# A helical minibinder against SCO4036

The starting design is a 77-residue minibinder that lays its second and third helices across a helical surface of SCO4036, an uncharacterized protein from Streptomyces coelicolor. All structures and binding effects described here are computed, and none is measured.

Target sequence: MIRHLVLFKLNDGVGRDEPRVLAGVEAFRALGGQIEDLRFWECAWNISDRPIAYDFAINSAVDDADALKRYLEHPAHQAGVALWREFATWVIADYEF

Starting design: SNYENLDVEKMSIDELISTLKDMAEDYDDLDEFLKAIMVPLLELHKRRENEEDPETVKKIPEAIDSVAEAIVKKRDQ

Predicted starting complex, target first:
Amino acid sequence: MIRHLVLFKLNDGVGRDEPRVLAGVEAFRALGGQIEDLRFWECAWNISDRPIAYDFAINSAVDDADALKRYLEHPAHQAGVALWREFATWVIADYEF
Amino acid sequence: SNYENLDVEKMSIDELISTLKDMAEDYDDLDEFLKAIMVPLLELHKRRENEEDPETVKKIPEAIDSVAEAIVKKRDQ
């Protein structure tokens, strides 16, 4: 299987309570029920009070590289990314397990 | 659904915005609303990057903000 991890950092001055951020969170929360290739889906706010911590995390899993590609290209995923690009940056890690 | 066969690539920006507004009125359930808006919302974002008309360019961020407000409103119901 492939684990796809994403860590988002809110841009400077962006608050978690802004309507665009709340909408972006709801868009990603809903992906777990919209994309059949997802074998595991979890997303949540960071709770750590540390300078190195990011703000929001996605933990997902798919069967293989073809499933990863279908997930990344899925319109619902792309729409969620388009929302988040306006107020955040992110880093990713993909690994086999 | 009234929206199952949208051909978003053939729709104008004004038609995309109007469709998103109609969806906000037609869906009460947040998850059904989120599922319905993703394709037209993504197309509107794609058009934003290529649109040169200043009047049209202004409409897109306003529509995206309105969709975000609709999402939050449905979450809070």
């Amino acid at each position: 299987m492939i684990r796809h991890l994403v860590l988002f950092k809110l841009n400077d001055g962006v608050g978690r309570d802004e309507p665009r951020v709340l909408a972006g969170v709801e868009a990603f929360r809903a992906l777990g029920g919209q994309i059949e290739d997802l074998r595991f889906w979890e997303c949540a706010w960071n709770i750590s009070d540390r300078p190195i911590a990011y703000d929001f995390a996605i933990n997902s899993a798919v069967d293989d590289a073809d499933a990863l590609k279908r997930y990344l290209e899925h319109p619902a995923h792309q729409a969620g990314v388009a929302l988040w690009r306006e107020f955040a940056t992110w880093v990713i890690a993909d690994y086999e397990f | 659904s009234n929206y199952e066969n949208l051909d978003v690539e053939k729709m104008s920006i004004d038609e995309l915005i109007s469709t998103l507004k109609d969806m906000a009125e037609d869906y009460d359930d947040l998850d059904e609303f989120l599922k319905a808006i993703m394709v037209p919302l993504l197309e509107l974002h794609k058009r934003r990057e290529n649109e040169e008309d200043p009047e049209t360019v202004k409409k897109i961020p306003e529509a995206i903000d309105s969709v975000a407000e609709a999402i939050v409103k449905k979450r809070d119901q």

On binder helix 2, L30 and L34 lie against target E26, with L34 also reaching A30. Binder M38, V39, L41, L42 and H45 cover a mostly nonpolar patch formed by target A27, P75, A76, Q78, A79, A82 and L83. Salt bridges flank it, joining binder D31 to target R29 and binder R48 to target E86. On helix 3, binder I71, V72 and R75 rest along target P19, L22, A23 and E26.

Each mutant is made from the running best, initially this design, and substitutions always refer to the binder.

## The contact faces of helices 2 and 3

V39I leaves the binder about as sticky toward the target in the prediction. Isoleucine meets target P75 just as valine does, so its extra carbon finds no new partner. The starting design remains the running best.

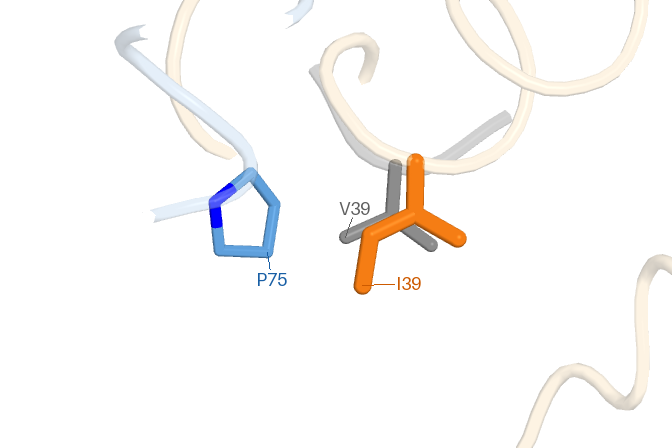
V39I beside target P75, with the old side chain in gray, the new one in orange and target residues in blue. Throughout, dashed lines are the polar contacts of just the one model drawn; some don't hold up in repeat predictions, and the text doesn't count them.

Together, D31L, L34Y and A68D render the binder far less potent in predicted binding. No reliable bound arrangement emerges. Leucine cannot keep the salt bridge to target R29, tyrosine adds bulk beside target E26 and A30, and aspartate brings charge near target A23. Any of these could contribute.

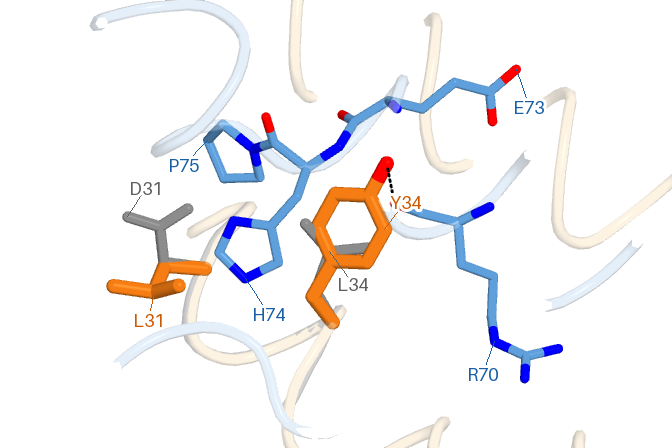
L34Y and D31L, with the old binder laid onto the new pose near target R70, E73, H74 and P75.

H45A greatly weakens predicted binding. Histidine rests against target A82, which alanine only grazes, and further along the helix binder L34 trades target E26 and A30 for A27. Position 45 seems to need more reach than a methyl group offers.

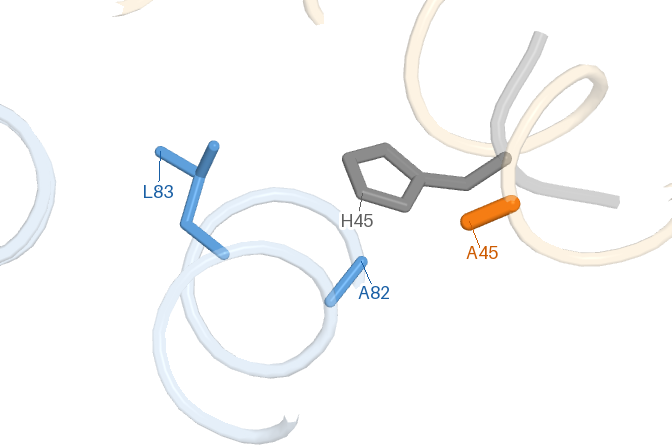
H45A beside target A82 and L83.

Here A68M raises predicted binding. Alanine only skims target P19, R20 and A23, whereas methionine settles against R20 and A23 and extends to target L83. Its flexible, nonpolar chain probably fills space between the two target helices. This mutant becomes the running best.

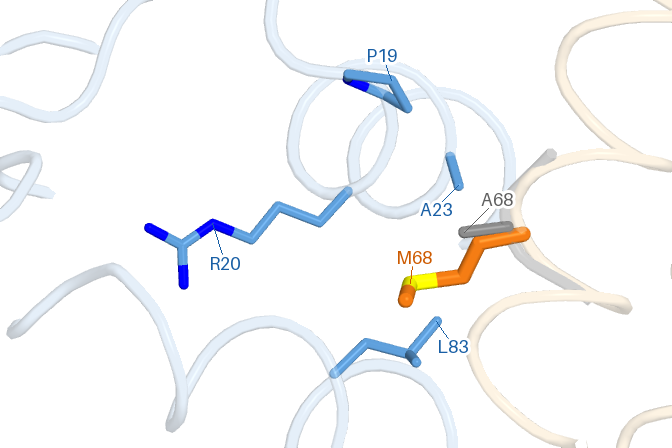
A68M among target P19, R20, A23 and L83.

## Along helix 2, between target Q34 and E86

K35S, M38Y and V72L make the modelled binder about as sticky as before. Serine, like lysine, hardly engages target Q34. Tyrosine keeps methionine's contacts with target A76 and A79, adds L31 and Q34, and hydrogen bonds to Q34 and the A27 backbone. Leucine adds target A23. These new contacts bring no clear gain, and the substitutions are not kept.

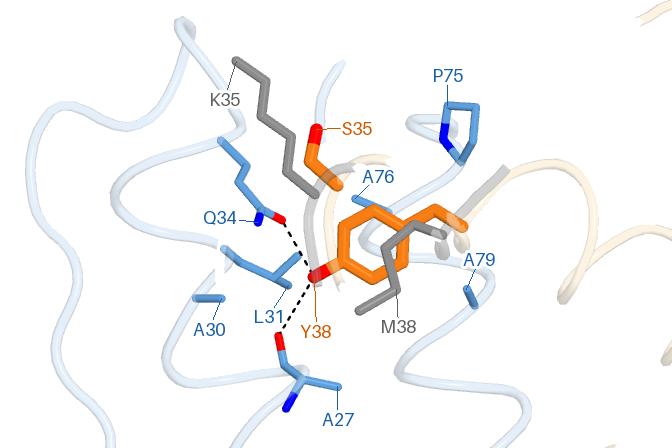
M38Y and K35S with target A27, A30, L31, Q34, P75, A76 and A79.

M38V leaves predicted binding potency essentially unchanged. The shorter valine gives up target A27 and A79, keeps A76 and takes over P75 from binder V39. A smaller nonpolar residue appears tolerable here, but the running best retains methionine.

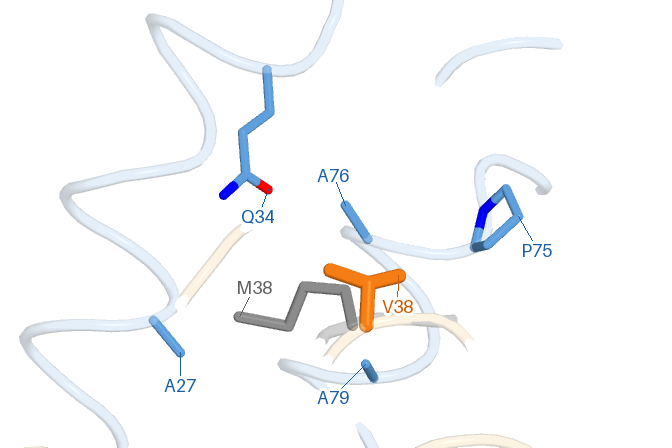
M38V with target A27, Q34, P75, A76 and A79.

R48N weakens computed binding. In the running best, arginine only brushes target E86, and asparagine has no lasting partner at all. Losing a positive charge near that glutamate may matter, as may binder M38 slipping off target A27 and A79.

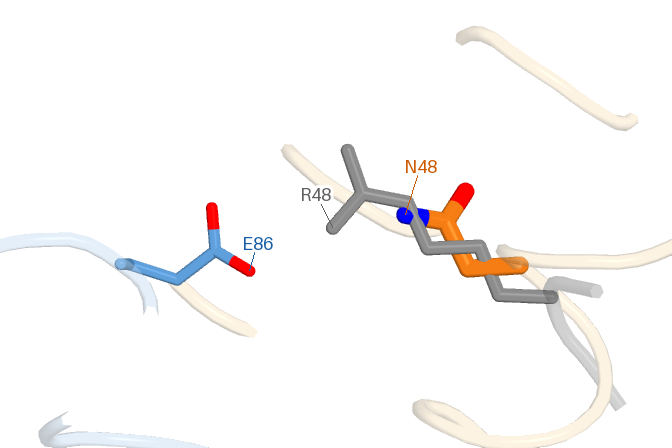
R48N near target E86.

Here L34A sharply lowers predicted binding. Leucine covers target E26 and A30, and with alanine the binder cannot be placed with confidence. The larger nonpolar side chain probably helps seat this end of helix 2.

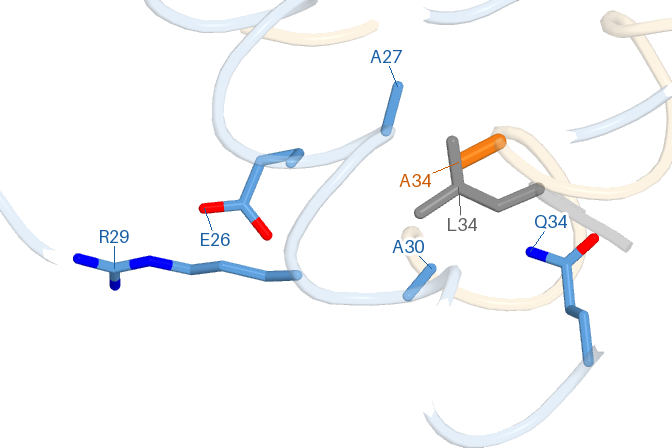
L34A with target E26, A27, R29, A30 and Q34.

R48K is predicted to render the binder slightly stickier. Lysine turns arginine's marginal contact with target E86 into a salt bridge, perhaps because it presents the same charge in a more suitable geometry. K48 joins M68 in the running best.

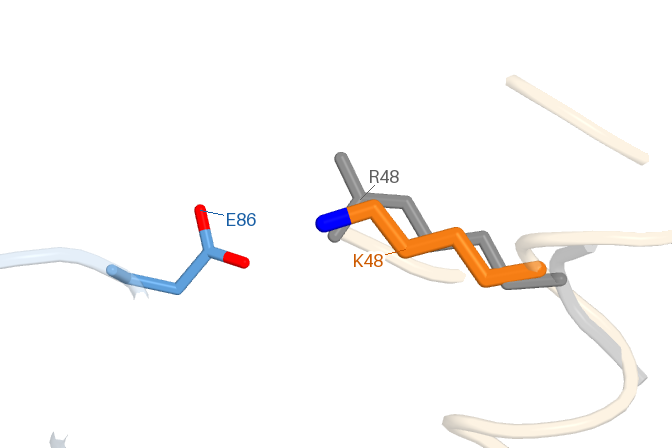
R48K near target E86.

L34Q, L42I and V72N render the binder far less potent in computed binding. Its placement becomes uncertain. Amides replace the nonpolar groups facing target E26 and A30 and target P19 and L22, while isoleucine changes the shape offered to target P75, Q78 and A79. Burying polar groups may be costly, though the three effects cannot be separated.

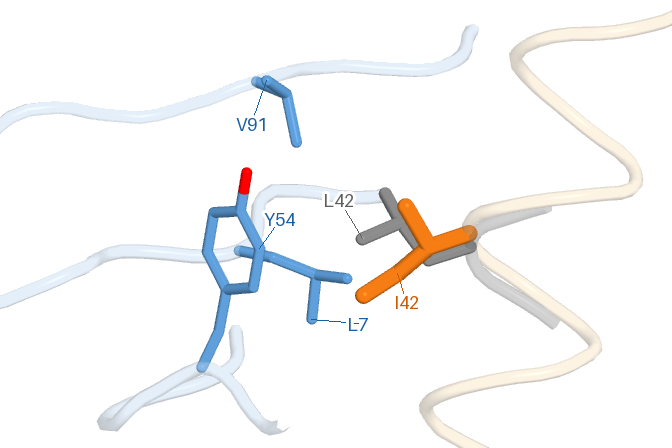
L42I, with the old binder laid onto the new pose near target L7, Y54 and V91.

## The nonpolar patch and its borders

M68F has little effect on predicted binding. Phenylalanine keeps methionine's contacts with target R20, A23 and L83 and adds P19, which binder V72 loses. Binder H45 gains hydrogen bonds to target E86 and the A82 backbone, but binder E49 approaches the like-charged E86. Gains and losses may cancel, and methionine stays.

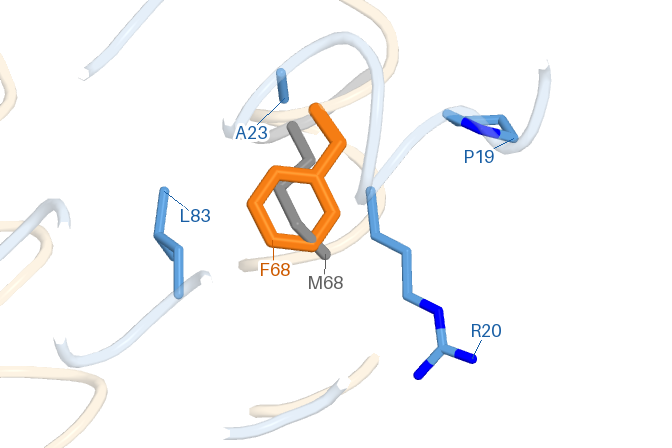
M68F among target P19, R20, A23 and L83.

Here M38L, H45F and R75Y lower predicted binding steeply. The substitutions reshape the contacts with target A27, A76, A79 and A82 and remove the charge that binder R75 pairs with target E26 in the running best. With no dependable structure for the complex, the cause remains unresolved.

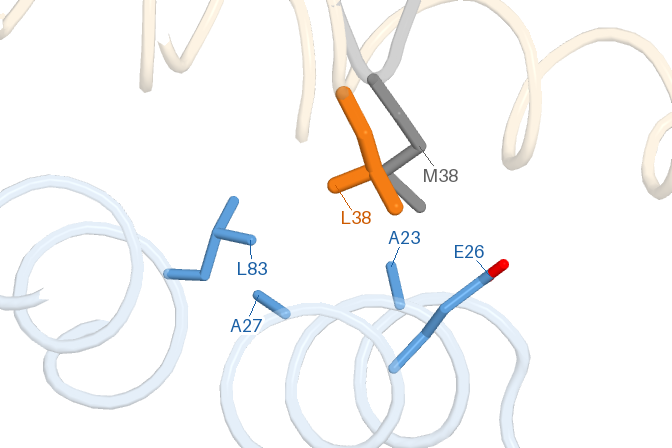
M38L, with the old binder laid onto the new pose near target A23, E26, A27 and L83.

L34N renders the binder much less sticky in the prediction. Leucine's fit against target E26 and A30 gives way to an uncertain placement. Asparagine is near leucine in size but polar, so, taken with L34A, this suggests that the site needs nonpolar bulk.

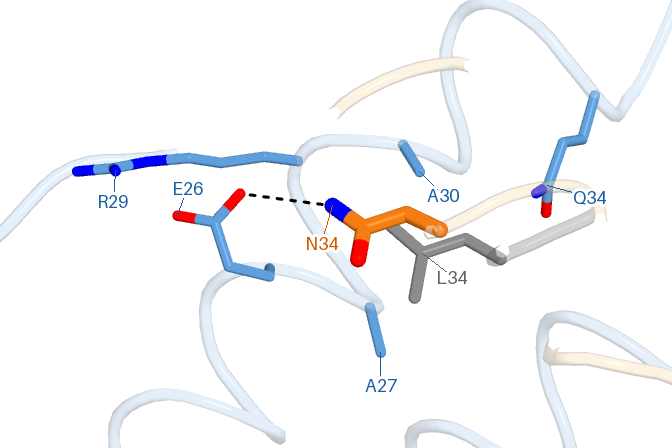
L34N with target E26, A27, R29, A30 and Q34.

M38W, V39I and H45F are predicted to render the binder more potent at binding the target. Tryptophan keeps methionine's contacts with target A27, A76 and A79, spreads onto L31 and P75, and hydrogen bonds to Q34. Isoleucine stays on target P75. Phenylalanine holds target A82 as histidine does and adds L83, which binder L41 releases.

Broad rings plausibly suit this alanine-rich surface, whose short side chains leave room for them. V39I alone is neutral in the starting design, which points toward the aromatics, but neither is tested alone. All three substitutions enter the running best.

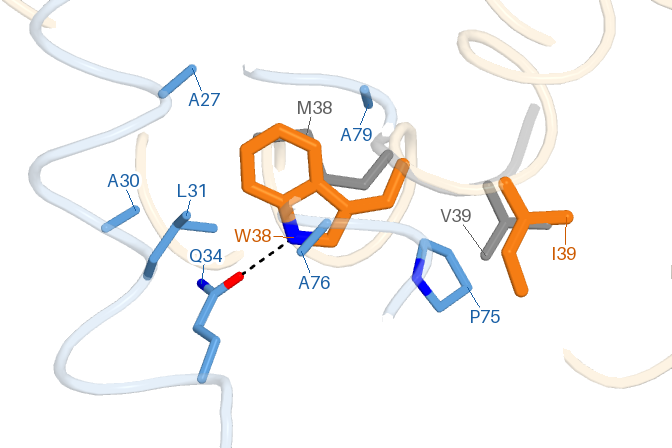
M38W and V39I with target A27, A30, L31, Q34, P75, A76 and A79.

W38I, F45R and K48L severely weaken modelled binding. No trustworthy pose results. The mutant gives up tryptophan's broad coverage and its hydrogen bond to target Q34, puts charge where phenylalanine meets target A82 and L83, and removes the salt bridge to target E86. Each is a plausible cost.

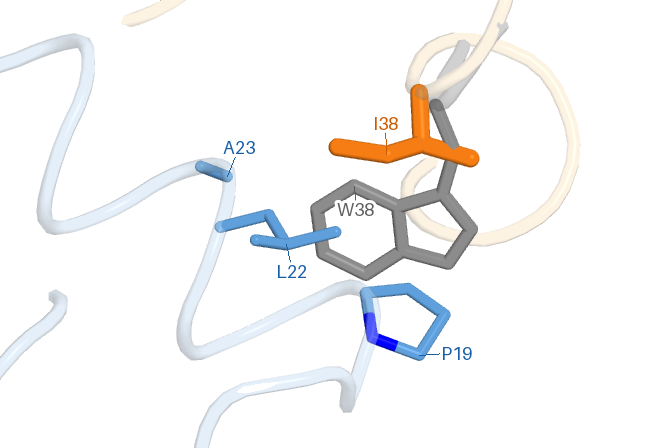
W38I, with the old binder laid onto the new pose near target P19, L22 and A23.

Here D31Y, K35Y and F45I greatly lower predicted binding. The pose is again unreliable, so only the old contacts offer clues. The charge paired with target R29 disappears, two bulky rings replace the residues beside target Q34, and the ring over target A82 and L83 is lost.

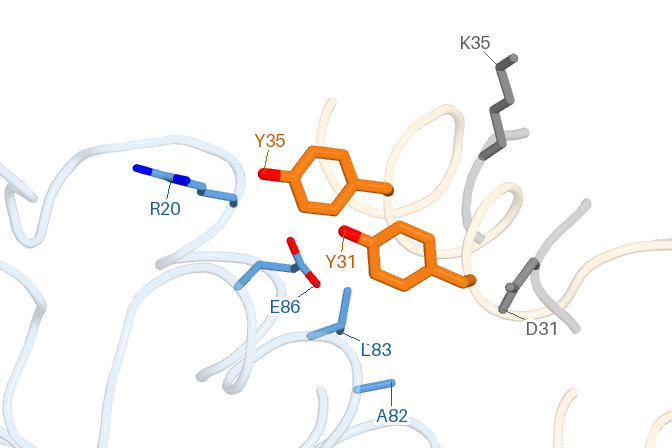
D31Y and K35Y, with the old binder laid onto the new pose near target R20, A82, L83 and E86.

## Helix 3 and the middle of helix 2

M68A leaves the binder's predicted stickiness about the same. Alanine gives up methionine's hold on target R20, A23 and L83, while binder L41 regains L83 and binder F45 reaches target E86. The remodelled helix 2 may compensate, which would make methionine's earlier benefit dependent on its surroundings. The running best keeps M68.

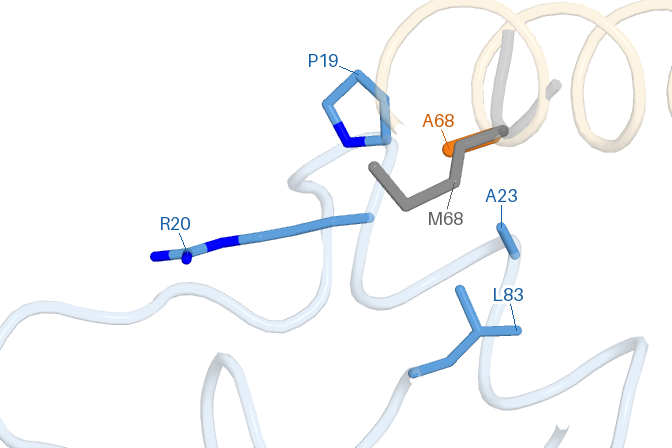
M68A among target P19, R20, A23 and L83.

R75Y renders the binder less potent in predicted binding. Both side chains lie against target L22 and E26, but binder I71 loses target E26 and binder V72 loses target A23. Tyrosine may disturb these neighbours, and it offers no positive charge to complement the glutamate.

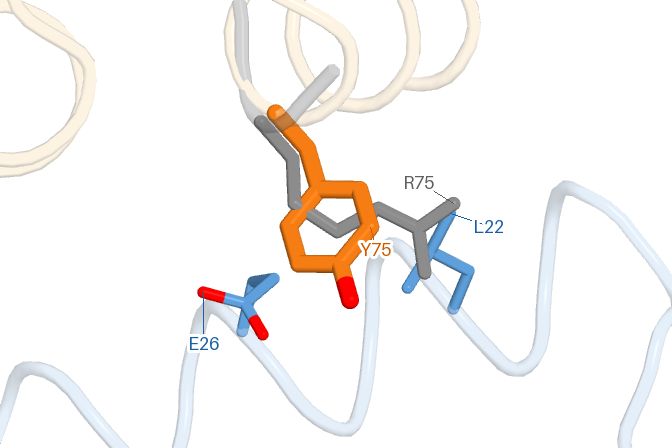
R75Y beside target L22 and E26.

L42Q, M68A and V72L weaken computed binding by a wide margin. Glutamine exchanges leucine's contacts with target P75, Q78 and A79 for a hydrogen bond to Q78. Alanine again scarcely reaches the target, while leucine at 72 keeps valine's partners. The binder shifts, and its D31 loses the salt bridge to target R29. L42Q is the likeliest cause, since the other two substitutions appear in neutral mutants, but it is not isolated.

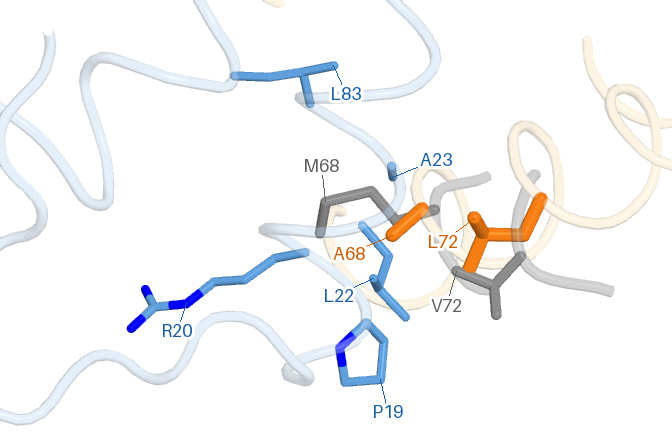
V72L and M68A with target P19, R20, L22, A23 and L83.

## The whole interface

The best design overall carries M38W, V39I, H45F, R48K and A68M. It is predicted to bind far better than the starting design, and its interface is modelled with confidence.

Final design: SNYENLDVEKMSIDELISTLKDMAEDYDDLDEFLKAIWIPLLELFKRKENEEDPETVKKIPEAIDSVMEAIVKKRDQ

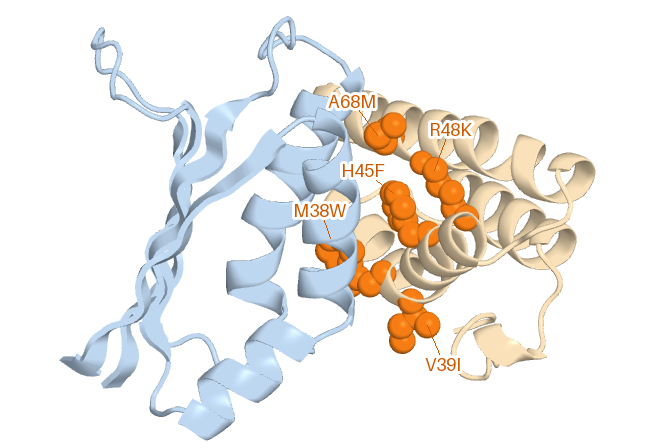
The final complex, with the target in pale blue, the binder in pale orange and the side chains that differ from the start as orange spheres.

The predictions favor a nonpolar stripe along binder helix 2. Leucine suits position 34, beside target A27, and position 42, over target P75, Q78 and A79, while valine or isoleucine serves at 39. Tryptophan at 38 and phenylalanine at 45 are favored in combination with I39, the former spanning the two target helices and the latter covering target A82 and L83. On helix 3, binder I71 and V72 extend the nonpolar face around target A23. Methionine or phenylalanine fits at 68, although bulk there seems to matter less once helix 2 carries its aromatics.

Around this core, the predictions favor complementary charges: lysine at binder 48 for target E86, arginine at 75 near target E26 and, on evidence from combined substitutions only, aspartate at 31 for target R29. They most clearly disfavor a small or polar residue at 34, alanine at 45, and uncharged replacements at 48 or 75. Polar residues at 42 and 72 also look best avoided, though they appear only alongside other substitutions.